User: How does this nanobody sit on its target, the ribonuclease P protein component?

Target: MHRDLRLRKNSDFQRVRQAGKSVANQLLVLVHAANAEGQSRFGFAVGKKLGGAVERNKIKRRLREQVRLHLRANRLRGGVDVIIIARPGARGTDHNALTRALDDLIRRAGLWQGEKG

Starting design: DVQLVESGGGLVQAGGSLRLSCAASGFTFSKYSMYWGRQAPGKGREWVSGIFAYRGATAYASSVKGRFTISRDNAKNTLYLQMNNLKPEDTALYYCVKNKKVINLDNPDDDNNFYWGQGTQVTVSS

In silico complex, binder last:
């Protein structure tokens, strides 16, 4: 069973952008809002200044893969819609830096399984 | 109030080194990712280096990787940038930078998403 849950509808993206809470570092912004779905859903966006379509899609795929790994390992709590937005600083960063940037924001947003106590 | 005060800039010959410091106050320093940015004459601000709050991981712009080292001392609320093998292209006003709590998601790299220090001038002569 594939546990990679995607936030795809434009209306859901807009709801999370408007009503959600954000945390940020130099590479990423993470926005999150509670949902009524039970399971957490993940959307990915890349700022226009980051680069062309090839570069933007490459960054999205790297972020998707990290979220998939966390979901497969059951590390992420449910009930939250999340958008992960790549900043221009993410262009050309190595895999470990991007992974650590994402994990930094997951922790600061309280999205690890069991952290909300 | 958030305060970011940079120091350590100056005039140095190409190939030389400088160490910048940023004294931070008005927030819990250890809980925030911190950054260095710079602005060369007649150009926009650009990202240089960052250090994350969680586990202290670092990242660098490609133009400075291998030459600059970012670090932090959470006990002293101080951010550092060690700059080696300086080039004339590194001439700029260097800023200590922190994200604001609320981010404009339509333009996440807008200067208004950040607190900026006053800057410290680095001038590299050829």
């Amino acid at each position: 069973m594939h546990r990679d849950l995607r936030l795809r509808k434009n209306s859901d993206f807009q709801r999370v952008r408007q009503a959600g809470k954000s945390v940020a570092n130099q590479l990423l912004v993470l926005v999150h809002a509670a949902n009524a779905e039970g399971q957490s859903r993940f959307g990915f966006a890349v700022g226009k200044k980051l680069g062309g379509a090839v570069e933007r899609n490459k960054i999205k795929r790297r972020l998707r893969e990290q979220v998939r790994l966390h979901l497969r390992a059951n590390r992420l709590r449910g009930g939250v819609d999340v958008i992960i937005i790549a900043r221009p600083g993410a262009r050309g960063t190595d895999h470990n830096a991007l992974t650590r940037a994402l994990d930094d924001l997951i922790r600061r947003a309280g999205l690890w399984q069991g952290e909300k106590g | 109030d958030v305060q970011l005060v940079e120091s350590g800039g100056g005039l140095v010959q190409a190939g030389g080194s400088l160490r910048l410091s940023c004294a931070a106050s008005g927030f819990t320093f250890s809980k925030y990712s911190m950054y260095w940015g710079r602005q060369a004459p007649g150009k926009g601000r650009e990202w240089v280096s960052g250090i994350f709050a969680y586990r202290g991981a670092t990242a660098y712009a490609s133009s400075v990787k291998g030459r600059f080292t970012i670090s932090r001392d959470n006990a002293k609320n101080t951010l550092y940038l060690q700059m080696n093998n300086l080039k004339p292209e590194d001439t700029a006003l260097y800023y200590c930078v922190k994200n604001k709590k609320v981010i404009n998601l339509d333009n996440p790299d807008d200067d208004n998403n950040f607190y900026w220090g006053q800057g410290t001038q680095v001038t590299v002569s050829s």

Advisor: The binder's CDR2 lies against the target helix carrying R100 and D104, its Y35 and W47 meet the target's Q26 loop, and its CDR3 reaches target A24, V31 and R87. Numbering is sequential along each chain. All structures and binding effects here are computed predictions, not laboratory measurements.

User: Binder L105 rests against target R17 and V31. Would L105G bind more weakly than the start, or more strongly?

Advisor: Far more weakly, the prediction says. No reliable pose emerges, perhaps because glycine removes a hydrophobic anchor and loosens CDR3.

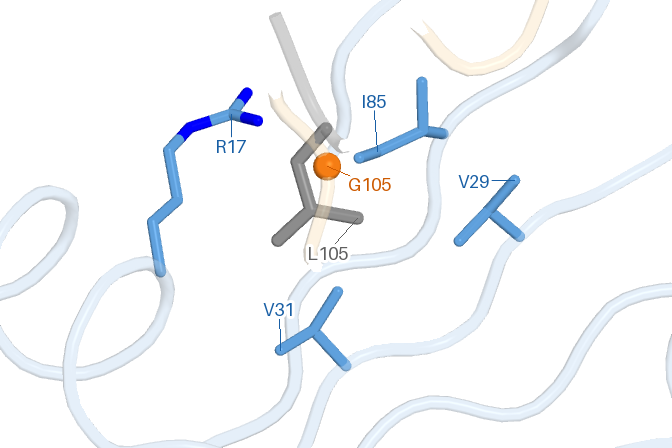
L105G near target R17, V29, V31 and I85, with the old side chain gray, the new residue orange and the target blue. In every panel, a dashed line is a polar contact in that particular model; the discussion ignores those that don't recur across predictions.

User: In CDR2, A57 touches target R100. Does A57V enhance affinity?

Advisor: No, predicted affinity falls sharply. The binder's placement becomes uncertain; branched valine may be too bulky here.

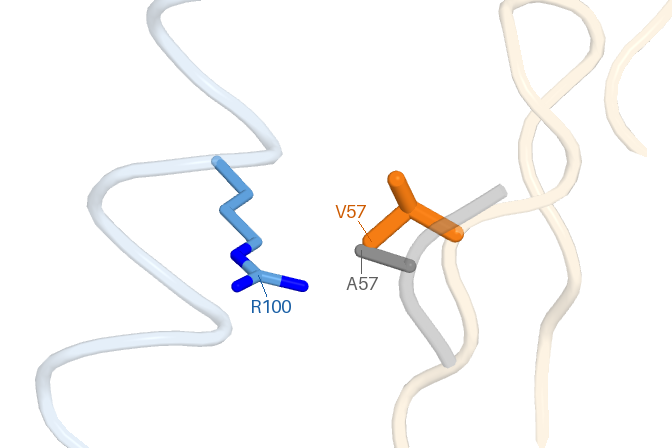
A57V beside target R100.

User: CDR3's F114 lies against target R87. Would F114L compromise the binder's hold?

Advisor: Unlikely; the modelled hold stays about the same. Leucine only grazes R87, but binder P108 gains target I85 and binder D109 gains target G47 and K49, possibly compensating. The mutation is not kept.

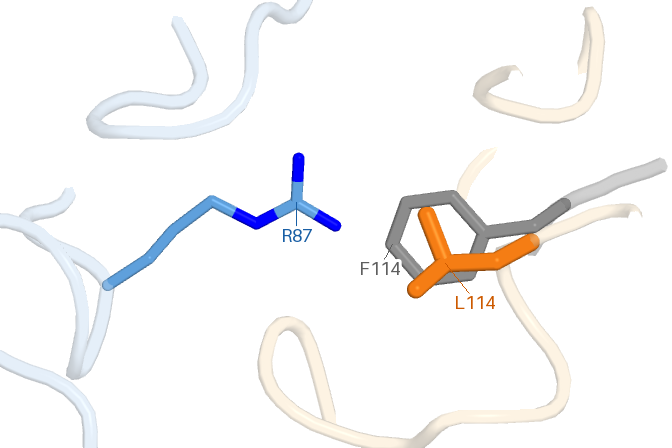
F114L beside target R87.

User: Binder Y54 contacts target D104 and R107, with a backbone hydrogen bond to D104, while binder P108's backbone bonds to target R87. Is Y54R/P108N weaker or stronger?

Advisor: Much weaker, as modelled, with no dependable pose. Arginine may repel R107, or losing proline may slacken CDR3; the effects cannot be separated.

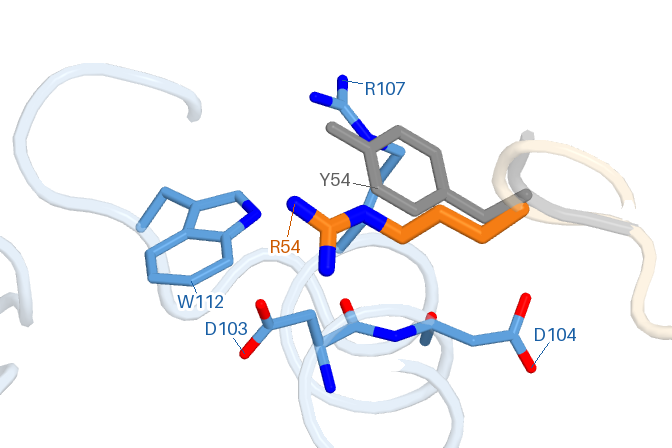
Y54R, overlaid on the earlier pose, with target D103, D104, R107 and W112.

User: CDR1's S33 brushes target N25, D104 and R108. Does S33Q improve affinity?

Advisor: No, expected affinity is greatly diminished. The complex is poorly defined, perhaps because glutamine needs more room than serine.

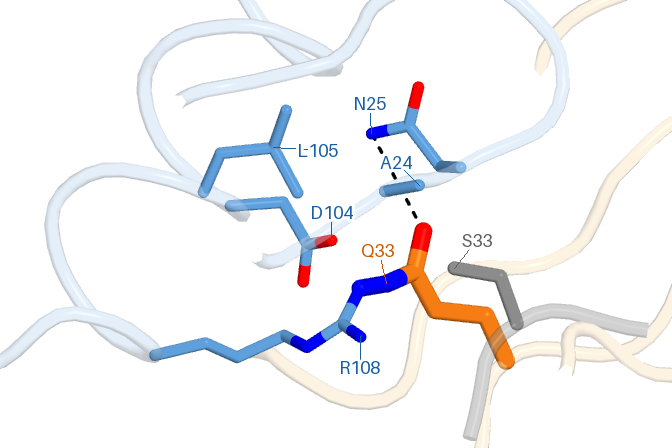
S33Q among target A24, N25, D104, L105 and R108.

User: Y54G/A59G changes the tyrosine on target D104 and R107, and a CDR2 alanine skimming target Q26, L27 and A97. Would the hold suffer?

Advisor: Yes, severely, according to the prediction. No clear arrangement emerges. Two glycines could both remove packing and make CDR2 too flexible.

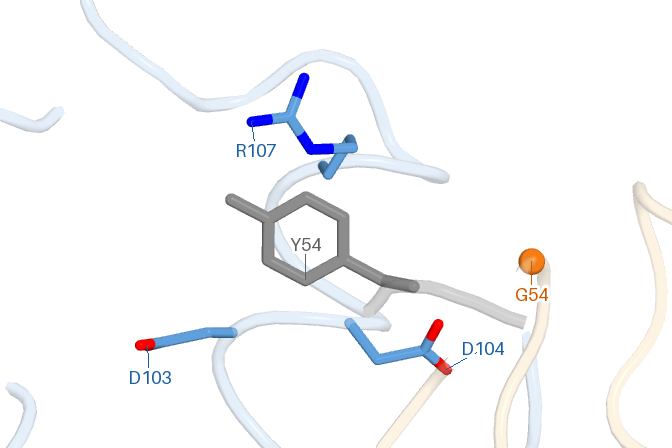
Y54G, overlaid on the earlier pose, with target D103, D104 and R107.

User: Would Y54N alone, at that same helix contact, bind more weakly or more strongly?

Advisor: Far more weakly in the model, again without a settled pose. All three replacements of Y54 fare badly, suggesting that its ring matters, though only this design isolates the position.

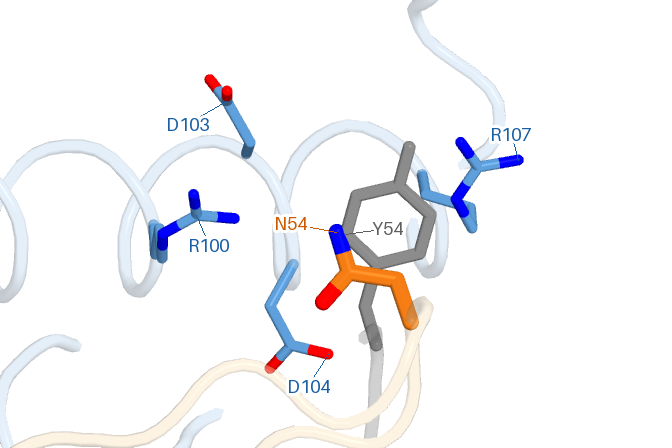
Y54N near target R100, D103, D104 and R107.

User: CDR3's N99 touches target A24 and hydrogen-bonds to target R87. Does N99D raise affinity?

Advisor: No, predicted affinity is comparable. Aspartate keeps A24 and forms a salt bridge with R87, but stripping water from the charge may cancel the gain. The start remains the best design so far.

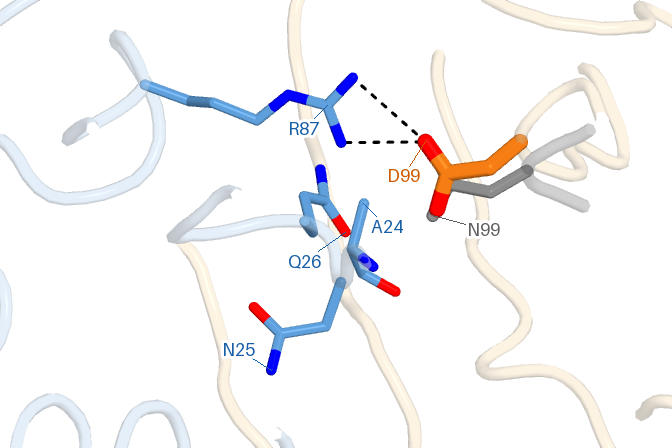
N99D with target A24, N25, Q26 and R87.

User: CDR1's Y35 presses on target N25 and Q26 and hydrogen-bonds to the latter's backbone. Would Y35A compromise the hold?

Advisor: Unlikely; the hold is predicted to tighten. Alanine retains only the packing against Q26. Lost contacts do not explain a gain, though less bulk may let the surfaces settle together. This becomes the best design so far, and the basis for comparison.

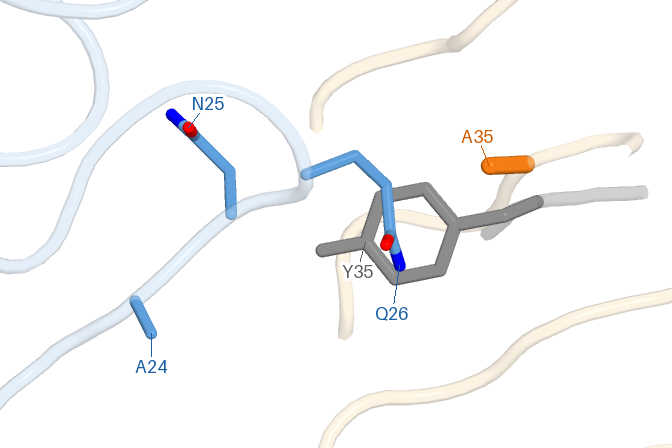
Y35A with target A24, N25 and Q26.

User: Binder A59 now sits against target A97, and binder D109 against target P88. Is adding A59M/D109S weakening or strengthening?

Advisor: Greatly weakening, by prediction, and the pose is unresolved. Methionine may crowd A97, or serine may forfeit attraction to this basic target.

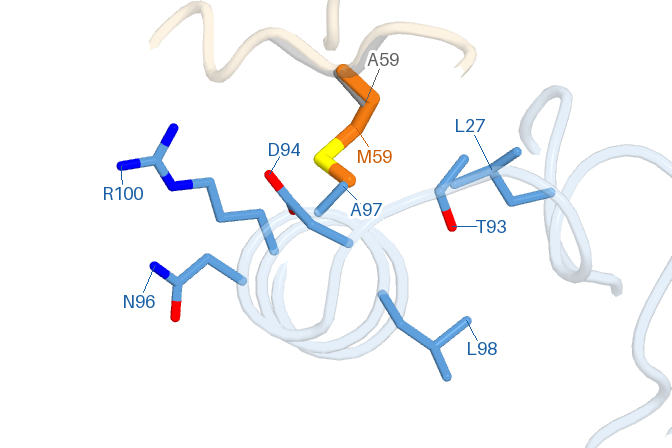
A59M, overlaid on the earlier pose, near target L27, T93, A97 and R100.

User: CDR2's F52 nestles among target N25, R100, A101 and D104. Does F52Y enhance affinity?

Advisor: No, computed affinity drops steeply. No convincing placement appears; the pocket may not accommodate an extra hydroxyl.

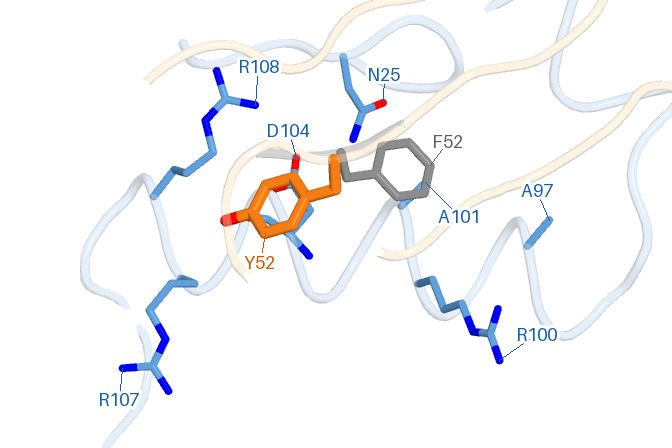
F52Y, overlaid on the earlier pose, near target N25, R100, A101 and D104.

User: F52N/T58V changes that same ring and binder T58, which just reaches target R100. Would it loosen the hold?

Advisor: Yes, drastically, in the model. The binding geometry is uncertain. Both F52 replacements fit a need for a snug nonpolar ring, although T58V could contribute.

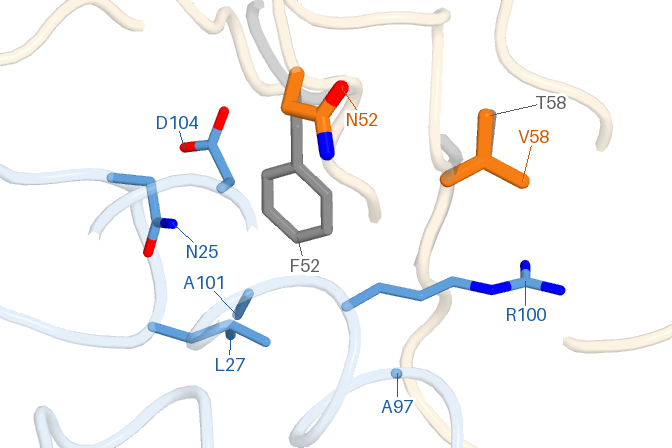
F52N/T58V, overlaid on the earlier pose, near target N25, R100, A101 and D104.

User: Binder N99 still meets target A24 and R87, while binder F114 contacts target Q26 and R87. Would N99D/F114I bind more weakly or more strongly?

Advisor: More strongly, the prediction says. D99 salt-bridges to R87, touches target N25 and hydrogen-bonds to Q26's side chain and backbone, while I114 only skims Q26 and R87. Binder Y54 gains target D103, and binder S33 loses a hydrogen bond to target R108.

N99D alone made little difference earlier, so smaller residues at 35 and 114 may help aspartate settle, but neither new mutation earns sole credit. Both join Y35A in the best design so far.

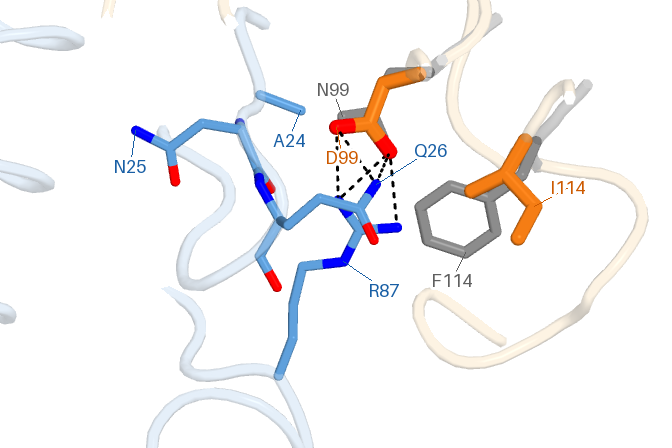
N99D/F114I with target A24, N25, Q26 and R87.

User: Binder A59 touches target A97; binder L105 touches target R17 and V31, its backbone bonding to R17. Does A59P/L105D improve affinity?

Advisor: No, predicted affinity is far lower, with no trustworthy pose. Aspartate puts charge on a hydrophobic patch, and proline may distort CDR2; either could be responsible.

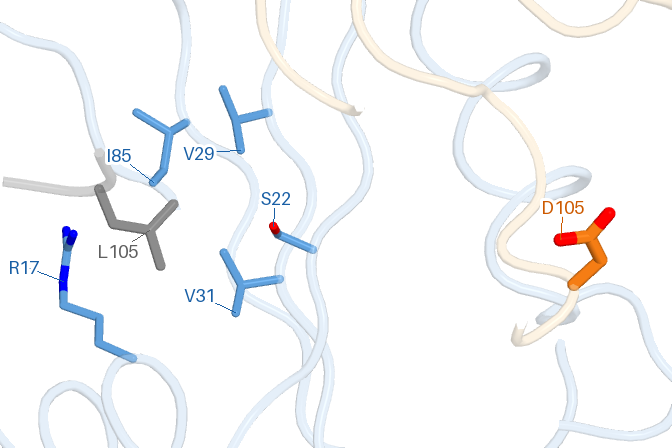
L105D, overlaid on the earlier pose, with target R17, S22, V29, V31 and I85.

User: CDR2's G50 has no consistent target contact. Would G50Q compromise the hold?

Advisor: Yes, it is expected to weaken. Glutamine meets target Q26 and bonds to its backbone, but binder D99 loses its bond to that backbone, and binder S62 loses its bonds to target G92. Although binder S33 regains target R108, the added bulk seems to shift the interface unfavorably.

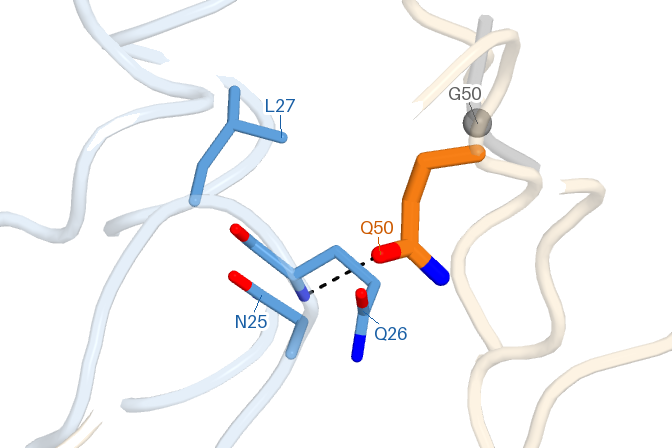
G50Q with target N25, Q26 and L27.

User: In CDR3, D109 leans on target P88 and N113 grazes target R87. Is D109Q/N113E weaker or stronger?

Advisor: Much weaker, as computed, with no well-defined complex. Both designs removing D109's charge fare badly, so it may matter, but each carries another mutation.

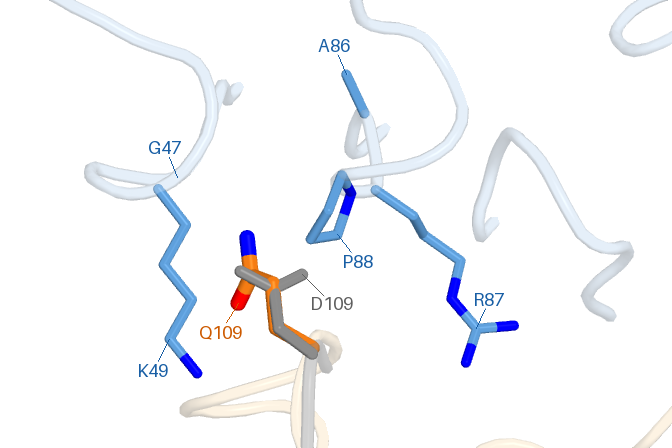
D109Q near target G47, K49, A86, R87 and P88.

User: CDR2's A53 lightly touches target D104, and CDR3's K101 makes no lasting contact. Does A53L/K101E enhance affinity?

Advisor: Yes, predicted affinity rises, and both mutations are kept. L53's backbone hydrogen-bonds to D104, binder Y54 gains target W112 and binder D109 gains target K49, while binder D99 loses its bond to target Q26's backbone. E101 makes no steady contact either. Leucine may reseat CDR2, and glutamate may attract the basic target from a distance; their shares are unknown.

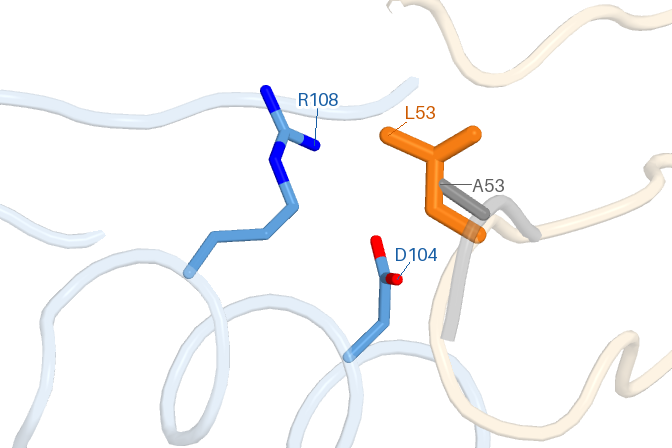
A53L with target D104 and R108.

User: Which design is best overall?

Advisor: Y35A/A53L/N99D/K101E/F114I is predicted to bind far better than the start, with moderate confidence in its interface.

Final design: DVQLVESGGGLVQAGGSLRLSCAASGFTFSKYSMAWGRQAPGKGREWVSGIFLYRGATAYASSVKGRFTISRDNAKNTLYLQMNNLKPEDTALYYCVKDKEVINLDNPDDDNNIYWGQGTQVTVSS

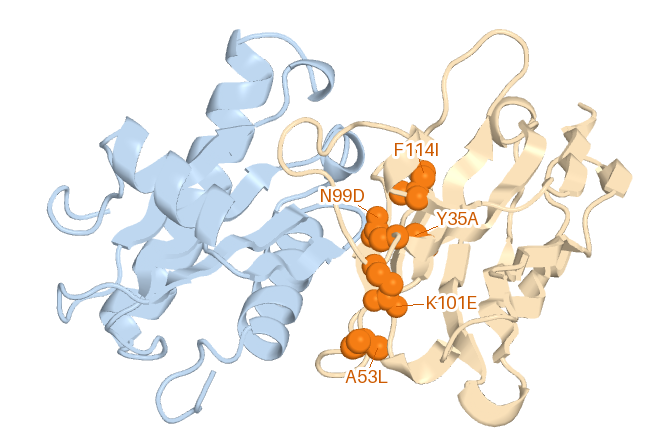
The final complex, with the target pale blue, the binder pale orange and the mutated side chains as orange spheres.

User: What does this target want from a binder?

Advisor: The predictions favor aromatic F52 and Y54 against the target helix around D104, hydrophobic L105 on target V31, and acidic D99 between target Q26 and R87, accompanied by small A35 and aliphatic I114. They also favor binder L53 and E101 as a pair, and tentatively keeping D109 near target K49 and P88.

On the binder, they argue against added bulk at 33, 50 and 57, even a hydroxyl on F52, and stripping the side chains at 54 or 105. Keeping A59 also looks prudent, though it never changes alone. Overall, they favor a close fit over simply adding hydrogen bonds.